The target is a phage head-tail connector protein from Blautia. The site is a mostly helical surface with an adjoining loop, and the binder is a nanobody.

Target sequence: MAYTETDLEITVDWLKDMLREKSSVADTEIRDLIESCVLELKIAGVQGKLTDPLYRQAVKLYAKAHFGYDSDSEKFLKAFQNLRDSMALSGEYGGGASGL

Starting nanobody: QVQLQESGGGLVQAGGSLRLSCAASGSTSGINVMGWYRQAPGKEREFVAGINSGGRAGYADSVKGRFTISRDNDTVYLQMNSLKPEDTAVYYCAATVLGGSRRGVIRVYWGQGTQVTVSS

Predicted structure:
């Protein structure tokens, strides 16, 4: 369980500020982006919360890759993938072999 | 647009098994990740299992070793073994779709849910 509805709303507002997006019309797209990112992280075996700074960095990179109008979208996607994979191998954020 | 239809829920005794199915239809070519969430009464929705287009699967700690997610094109399955009363919930299928736009619009679609009830 990575987040509550409140955490999601806070993260939407944070991403809007970071992406310089002021319109409430984008809120649904940004919510879907966050949920898609969280799903990708969980599939990779990454644990964490939307309040955790490194987890938020992963969400930020994902958001810049998919939402922003930045010409560096592919660089952000690669950075997200590298961070995701590094977190998955870490003791703090990785799922580990617990339960074997 | 994508439509998700769950099936396979029901009533089962503790220790039993169920297999959930979720079929995606509509504009499914952009589906990237499919997965299962569940929500028990009075609790927040929680992740159960997910699988990407390459077949990589991930699980919540509470279901590891008991549940198996698999995918055949645009249909995802959840095999649930060794069921416990704590697994009682409405199970929702979810699919992430990558848009074809230059900025890569992402959409998340949800099914209507299927009830799983595990009696002691």
């Amino acid at each position: 369980m990575a987040y509550t509805e409140t955490d999601l709303e806070i993260t939407v507002d944070w991403l809007k500020d970071m992406l310089r997006e002021k319109s409430s019309v984008a809120d649904t797209e940004i919510r879907d982006l966050i949920e898609s990112c969280v799903l990708e992280l969980k599939i990779a075996g990454v644990q964490g919360k939307l309040t955790d700074p490194l987890y938020r960095q992963a969400v930020k990179l994902y958001a810049k890759a998919h939402f922003g109008y930045d010409s560096d979208s592919e660089k952000f996607l690669k950075a997200f993938q590298n961070l995701r994979d590094s977190m998955a191998l870490s003791g703090e954020y990785g799922g580990g072999a617990s339960g074997l | 647009q994508v439509q998700l239809q769950e099936s396979g829920g029901g009533l089962v005794q503790a220790g039993g098994s169920l297999r959930l199915s979720c079929a995606a239809s509509g504009s499914t070519s952009g589906i990237n990740v499919m997965g299962w969430y569940r929500q028990a009464p009075g609790k927040e929705r929680e992740f159960v299992a997910g699988i990407n287009s390459g077949g990589r699967a991930g699980y919540a700690d509470s279901v590891k070793g008991r549940f198996t997610i698999s995918r055949d094109n645009d249909t995802v399955y959840l095999q649930m073994n060794s069921l416990k009363p704590e697994d009682t919930a409405v199970y929702y299928c979810a699919a992430t779709v990558l848009g074809g736009s230059r900025r890569g619009v992402i959409r998340v679609y949800w099914g209507q849910g299927t009830q799983v009830t595990v009696s002691s």

All structures and binding outcomes here are predicted from modeled complexes, not measured. Residues are numbered sequentially along each chain, not by an antibody scheme. Every mutation is in the binder and is made on the best design so far, which I call the reference.

Trial 1 is G104R in CDR3, where the glycine only grazes target His66. After G104R, the binder is predicted to bind much tighter, and this becomes the reference. Arg104 lies against target His66 and Ser73, hydrogen-bonds to the backbone of Ala65, and makes a backbone-to-backbone hydrogen bond with Gly68. A long side chain with several donors probably lets CDR3 grip a loop that glycine could hardly reach.

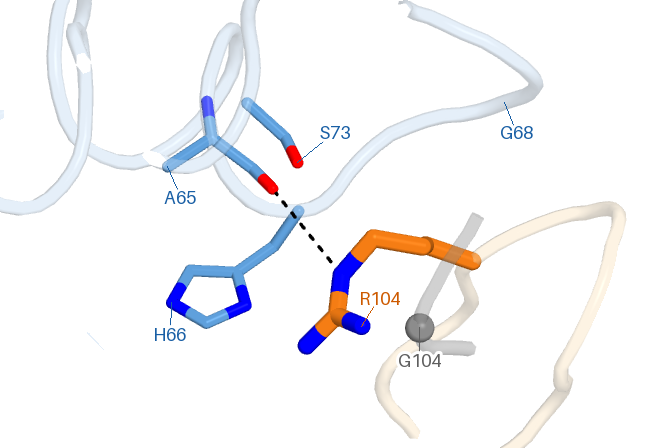
G104R beside target Ala65, His66, Gly68 and Ser73, with the old residue in gray, the new one in orange and the target in blue. In every panel, a dashed line is a polar contact in that particular model; the discussion ignores those that don't recur across predictions.

Trial 2, R107N, replaces a CDR3 arginine that forms a salt bridge with target Asp32. Introducing it lowers the predicted affinity, so the reference stays. Asn107 scarcely reaches Asp32, and losing the charge pair is the likely cost.

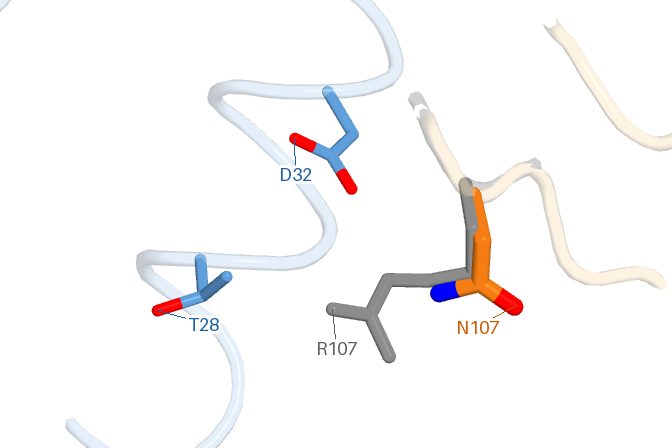
R107N with target Thr28 and Asp32.

Trial 3 is T96R, at a CDR3 threonine resting against target Ser36. Against the reference, it is predicted to be far weaker. The model cannot place this variant reliably, so there are no new contacts to read. Arginine may simply be too large for a spot so close to the helix.

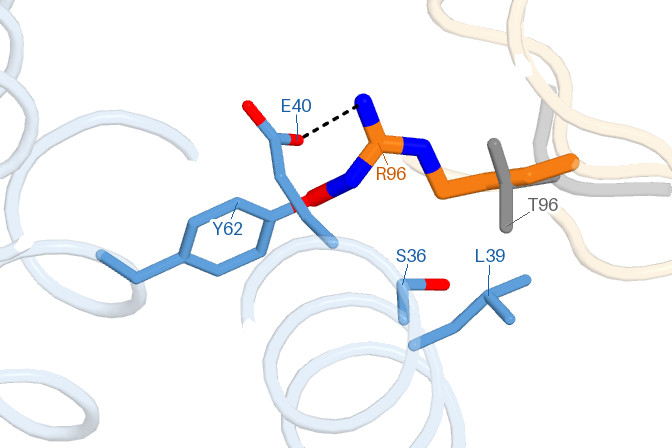
T96R with target Ser36, Leu39, Glu40 and Tyr62.

Trial 4 is V108F. This CDR3 valine touches target Asp32 and Ser36, and its backbone hydrogen-bonds to Asp32. The prediction is affinity-enhancing, and Phe108 is carried forward. It keeps those contacts and adds target Glu35 and Leu39, while binder Thr96 gains a hydrogen bond to target Ser36. The ring probably helps by covering more of the helix, including a hydrophobic leucine.

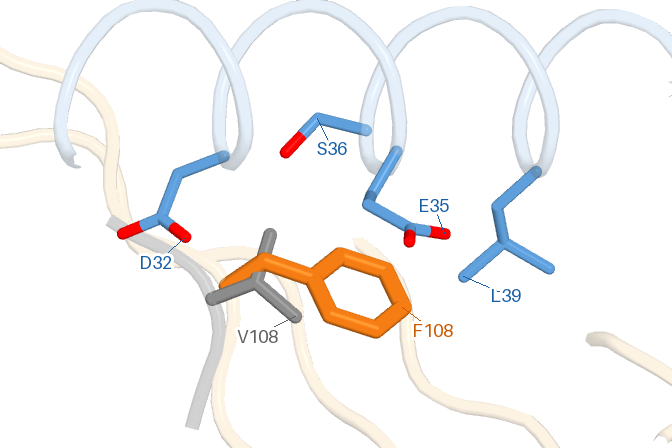
V108F with target Asp32, Glu35, Ser36 and Leu39.

Trial 5 is N32D+R104G+R107V+F108V. Binder Asn32, in CDR1, brushes target Glu40, while Arg104 holds the target loop, Arg107 pairs with target Asp32 and Phe108 covers the helix. With all four changed, the binder is expected to bind far more loosely. No dependable pose emerges. The set reverses both earlier gains, removes a salt bridge and puts an acid near an acid, so the blame cannot be divided.

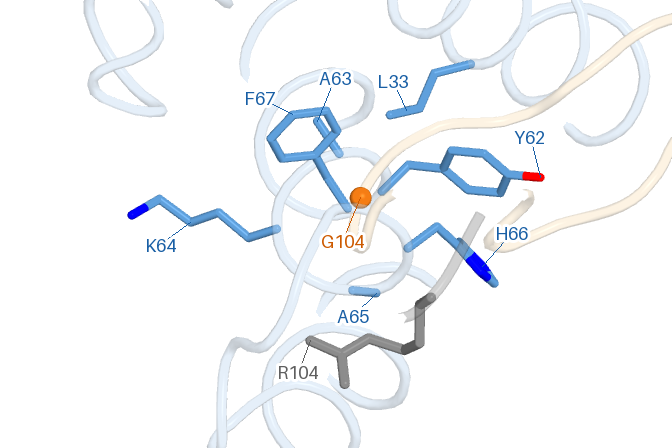
R104G near target Ala65, His66 and Phe67, with the variant laid onto the earlier design's pose.

Trial 6 tests R104G alone. In this reference, Arg104 hydrogen-bonds to the backbone of target Ala65, Gly68 and Asp70, and contacts His66, Tyr69 and Ser73. Introducing glycine sharply lowers the predicted affinity. Only glancing contacts with target His66 and Tyr69 remain, suggesting that the arginine is an anchor even with Phe108 present.

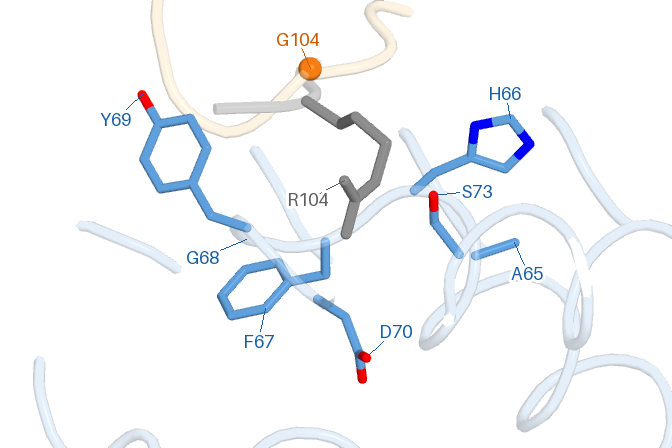
R104G with target residues Ala65 through Asp70 and Ser73.

Trial 7 is R102S, at a CDR3 arginine that skims target Gly68 and Tyr69. Compared with the reference, it is predicted to be about equivalent and is not kept. Ser102 still brushes Tyr69, and the arginine's length and charge apparently contribute little.

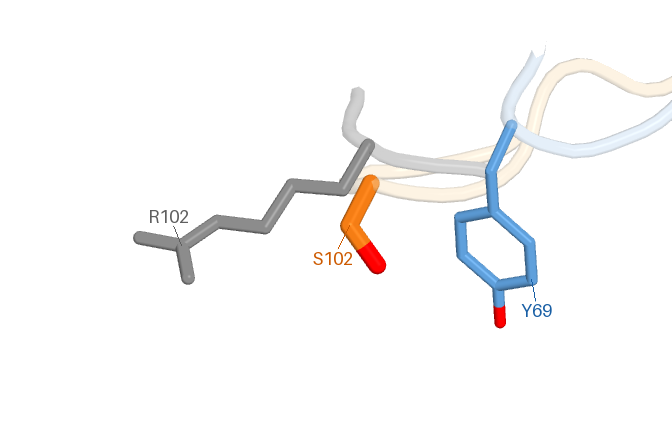
R102S with target Tyr69.

Trial 8, G50Y, changes a CDR2 glycine in faint contact with target Ile43. The computed effect is strongly affinity-reducing. The complex no longer settles into a trustworthy arrangement, perhaps because there is no room for a ring. A light contact does not necessarily mean an empty pocket.

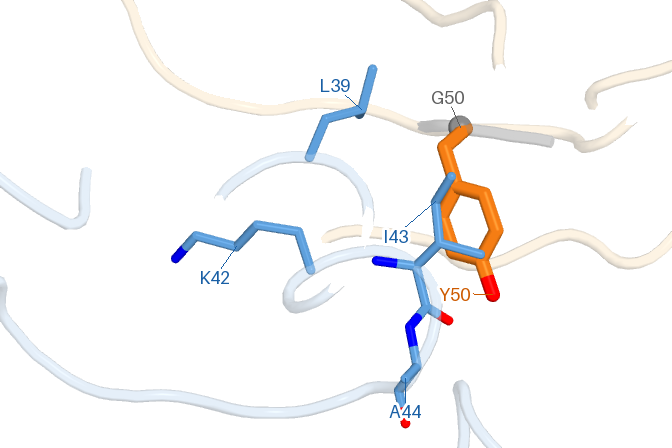
G50Y near target Leu39, Lys42, Ile43 and Ala44, with the variant laid onto the earlier design's pose.

Trial 9 is R102K, again at the arginine skimming target Gly68 and Tyr69. After this mutation, the binder is predicted to bind as before, and the reference stays. Lysine makes the same light contacts. Together with the serine result, this suggests a tolerant position.

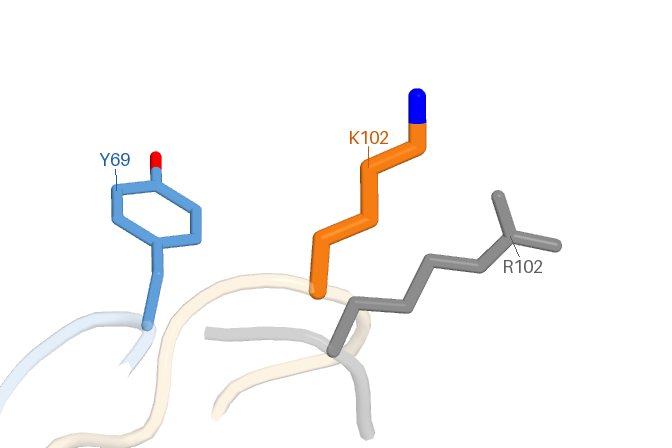
R102K with target Tyr69.

Trial 10 is V105N, at a CDR3 valine lightly touching target Glu29 and His66. Introducing asparagine lowers the modeled affinity. Its own contacts look much the same, but binder Arg103 loses its salt bridge to target Glu29 and its contact with Gly68, and binder Arg104 leaves target Ser73. The cost may therefore come indirectly, through a shift in CDR3.

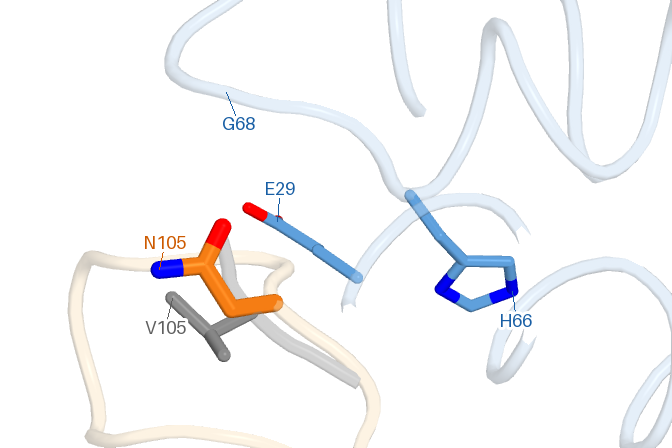
V105N with target Glu29, His66 and Gly68.

Trial 11 is Y59D+R102A+R104K+R107G. Binder Tyr59, in CDR2, grazes target Ser98, and Arg102 skims the loop that Arg104 grips, while Arg107 pairs with target Asp32. Against the reference, the combination is predicted to be far weaker. Asp59 makes no lasting contact, Ala102 rests on target Tyr69, and Gly107 cannot form the salt bridge. Lys104 gives up the loop and only brushes target Glu29. This hints that charge alone cannot replace Arg104, though the lysine is not tested separately.

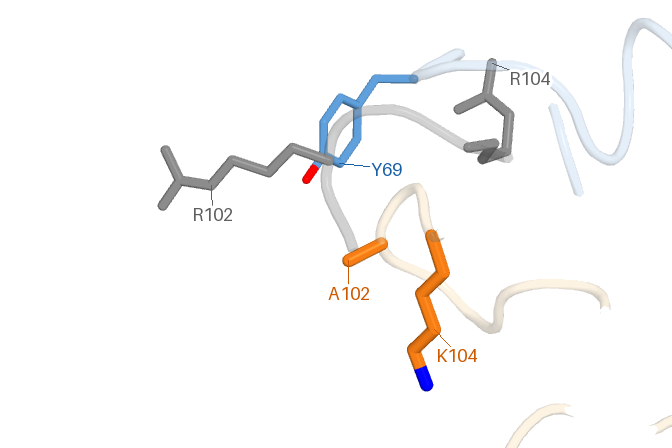
R104K and R102A with target Tyr69, the old binder laid onto the new pose.

Trial 12 is R102I+V105Y+R107N+F108R. The first two positions touch the target lightly, while Arg107 pairs with target Asp32 and Phe108 spans Asp32 to Leu39. The set is predicted to be strongly affinity-reducing. Ile102 meets target Tyr69 and Tyr105 remains peripheral. Arg108 gains a salt bridge with target Glu35 but loses Ser36 and Leu39, and Asn107 loses its charge pair. The new bridge apparently cannot offset the losses.

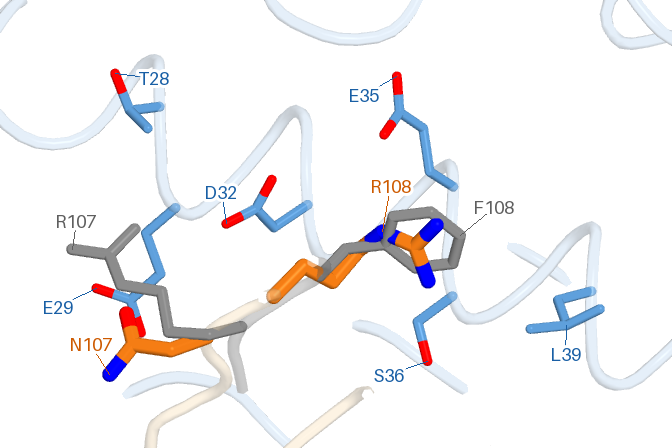
F108R and R107N with target Asp32, Glu35, Ser36 and Leu39.

Trial 13 takes V105Y alone, replacing the valine that grazes target Glu29 and His66. Afterward, the binder is expected to bind about as before, so valine stays. Tyrosine touches the same residues just as lightly. Target His66 trades contacts with binder Arg104 and Ile106 for one with Leu98. Position 105 seems to accept bulk, and may prefer a largely hydrophobic side chain to a small polar one.

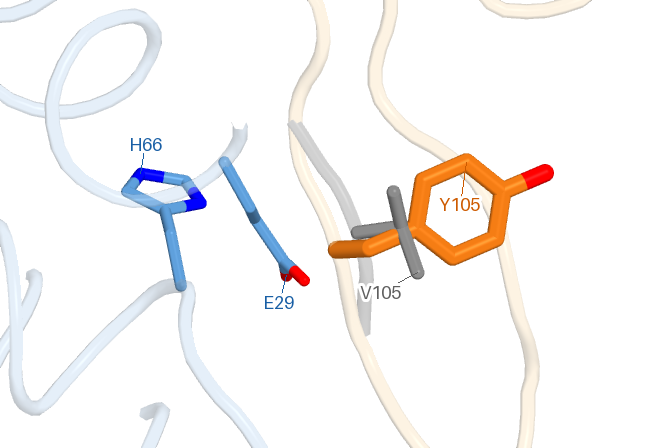
V105Y with target Glu29 and His66.

Trial 14 is I106A. This CDR3 isoleucine nestles among target Leu33, Ser36, Tyr62 and His66. Introducing alanine greatly lowers the predicted affinity. The model finds no convincing placement, plausibly because a methyl group cannot fill this space between two helices.

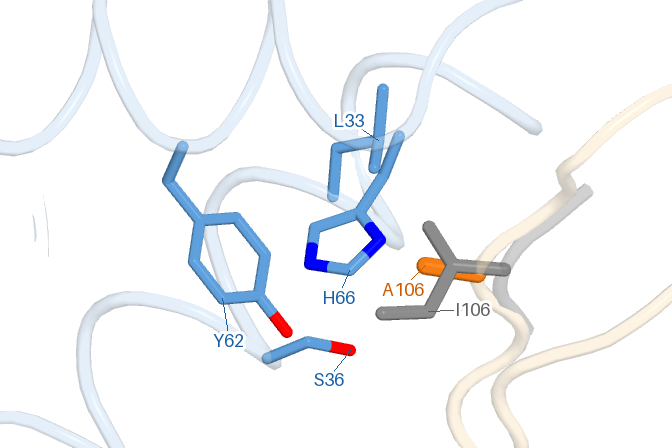
I106A with target Leu33, Ser36, Tyr62 and His66.

Trial 15 is F108H, at the ring covering target Asp32, Glu35, Ser36 and Leu39. Relative to the reference, it is predicted to be far weaker. His108 keeps most of these neighbors but loses Ser36 and the backbone hydrogen bond to Asp32, and binder Ile106 also leaves target Ser36. A smaller, more polar ring probably seats this end of CDR3 less well.

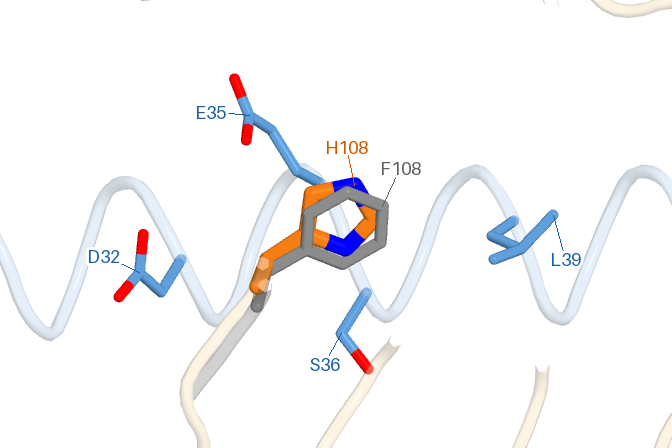
F108H with target Asp32, Glu35, Ser36 and Leu39.

Trial 16, M34H, changes a CDR1 methionine with no persistent target contact. The prediction is affinity-enhancing, and His34 joins the reference. It only brushes target Leu39 and Ile43, while binder Phe47 takes over from Val33 against that isoleucine. These small shifts do not clearly explain the gain.

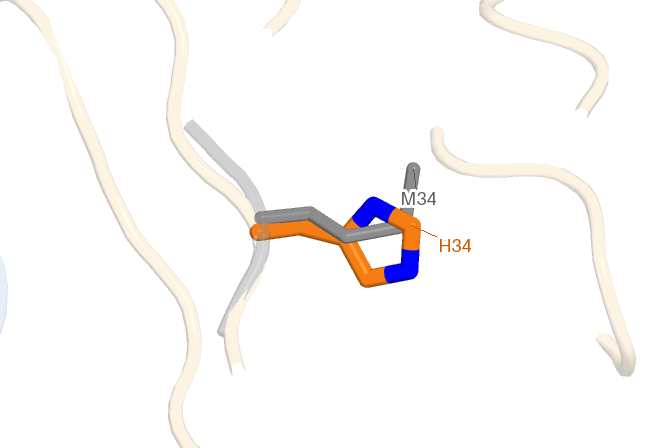
M34H, with no target residue close enough to be drawn.

Trial 17 is G54E+R56K+A57T+L98N. In CDR2, Gly54 has no steady contact, and Arg56 and Ala57 graze target Ile43. In CDR3, Leu98 leans on target His66. After these mutations, the binder is predicted to bind tighter, and all four are kept. Glu54 forms a salt bridge with target Arg84, despite sitting near the like-charged Glu40. Lys56 meets target Ala44, Thr57 still grazes Ile43, and Asn98 hydrogen-bonds to His66. Binder Asn52 also gains a hydrogen bond to target Glu40, and binder Arg103 a salt bridge to target Glu21. The added polar pairings may explain the gain, but no single mutation can take credit.

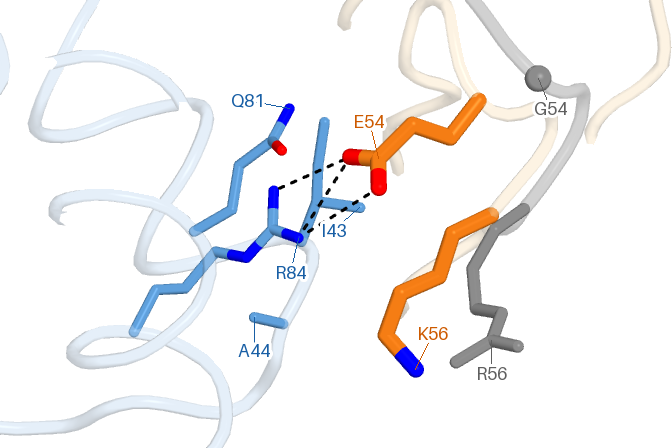
R56K and G54E with target Ile43, Ala44, Gln81 and Arg84.

The best design overall is M34H+G54E+R56K+A57T+L98N+G104R+V108F. It has a confidently modeled interface and is predicted to bind far better than the starting nanobody.

Final sequence: QVQLQESGGGLVQAGGSLRLSCAASGSTSGINVHGWYRQAPGKEREFVAGINSEGKTGYADSVKGRFTISRDNDTVYLQMNSLKPEDTAVYYCAATVNGGSRRRVIRFYWGQGTQVTVSS

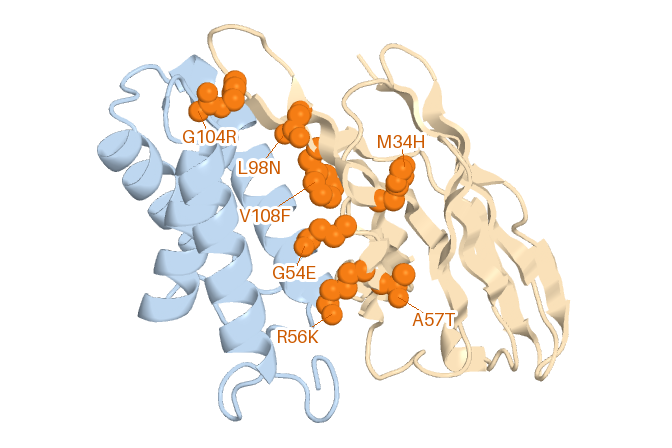
The final complex, with the target in pale blue, the binder in pale orange and the side chains that differ from the start as orange spheres.

For this target, the predictions favor an interface carried mainly by CDR3. They favor arginine at binder position 104 to hydrogen-bond with the target loop, a hydrophobic side chain like isoleucine at 106 beside target Leu33 and His66, arginine at 107 to pair with target Asp32, and phenylalanine at 108 to reach target Leu39. Binder Val33, Tyr37 and Phe47 also gather around that leucine in the final model. Histidine at 34 is favored for unclear reasons, and Glu54, Lys56, Thr57 and Asn98 are supported only as a group.

Binder position 102 appears tolerant, and 105 accepts valine or tyrosine. The predictions argue against bulky replacements at 50 and 96, asparagine at 105 or 107, histidine at 108, and trimming away the side chains at 104 and 106.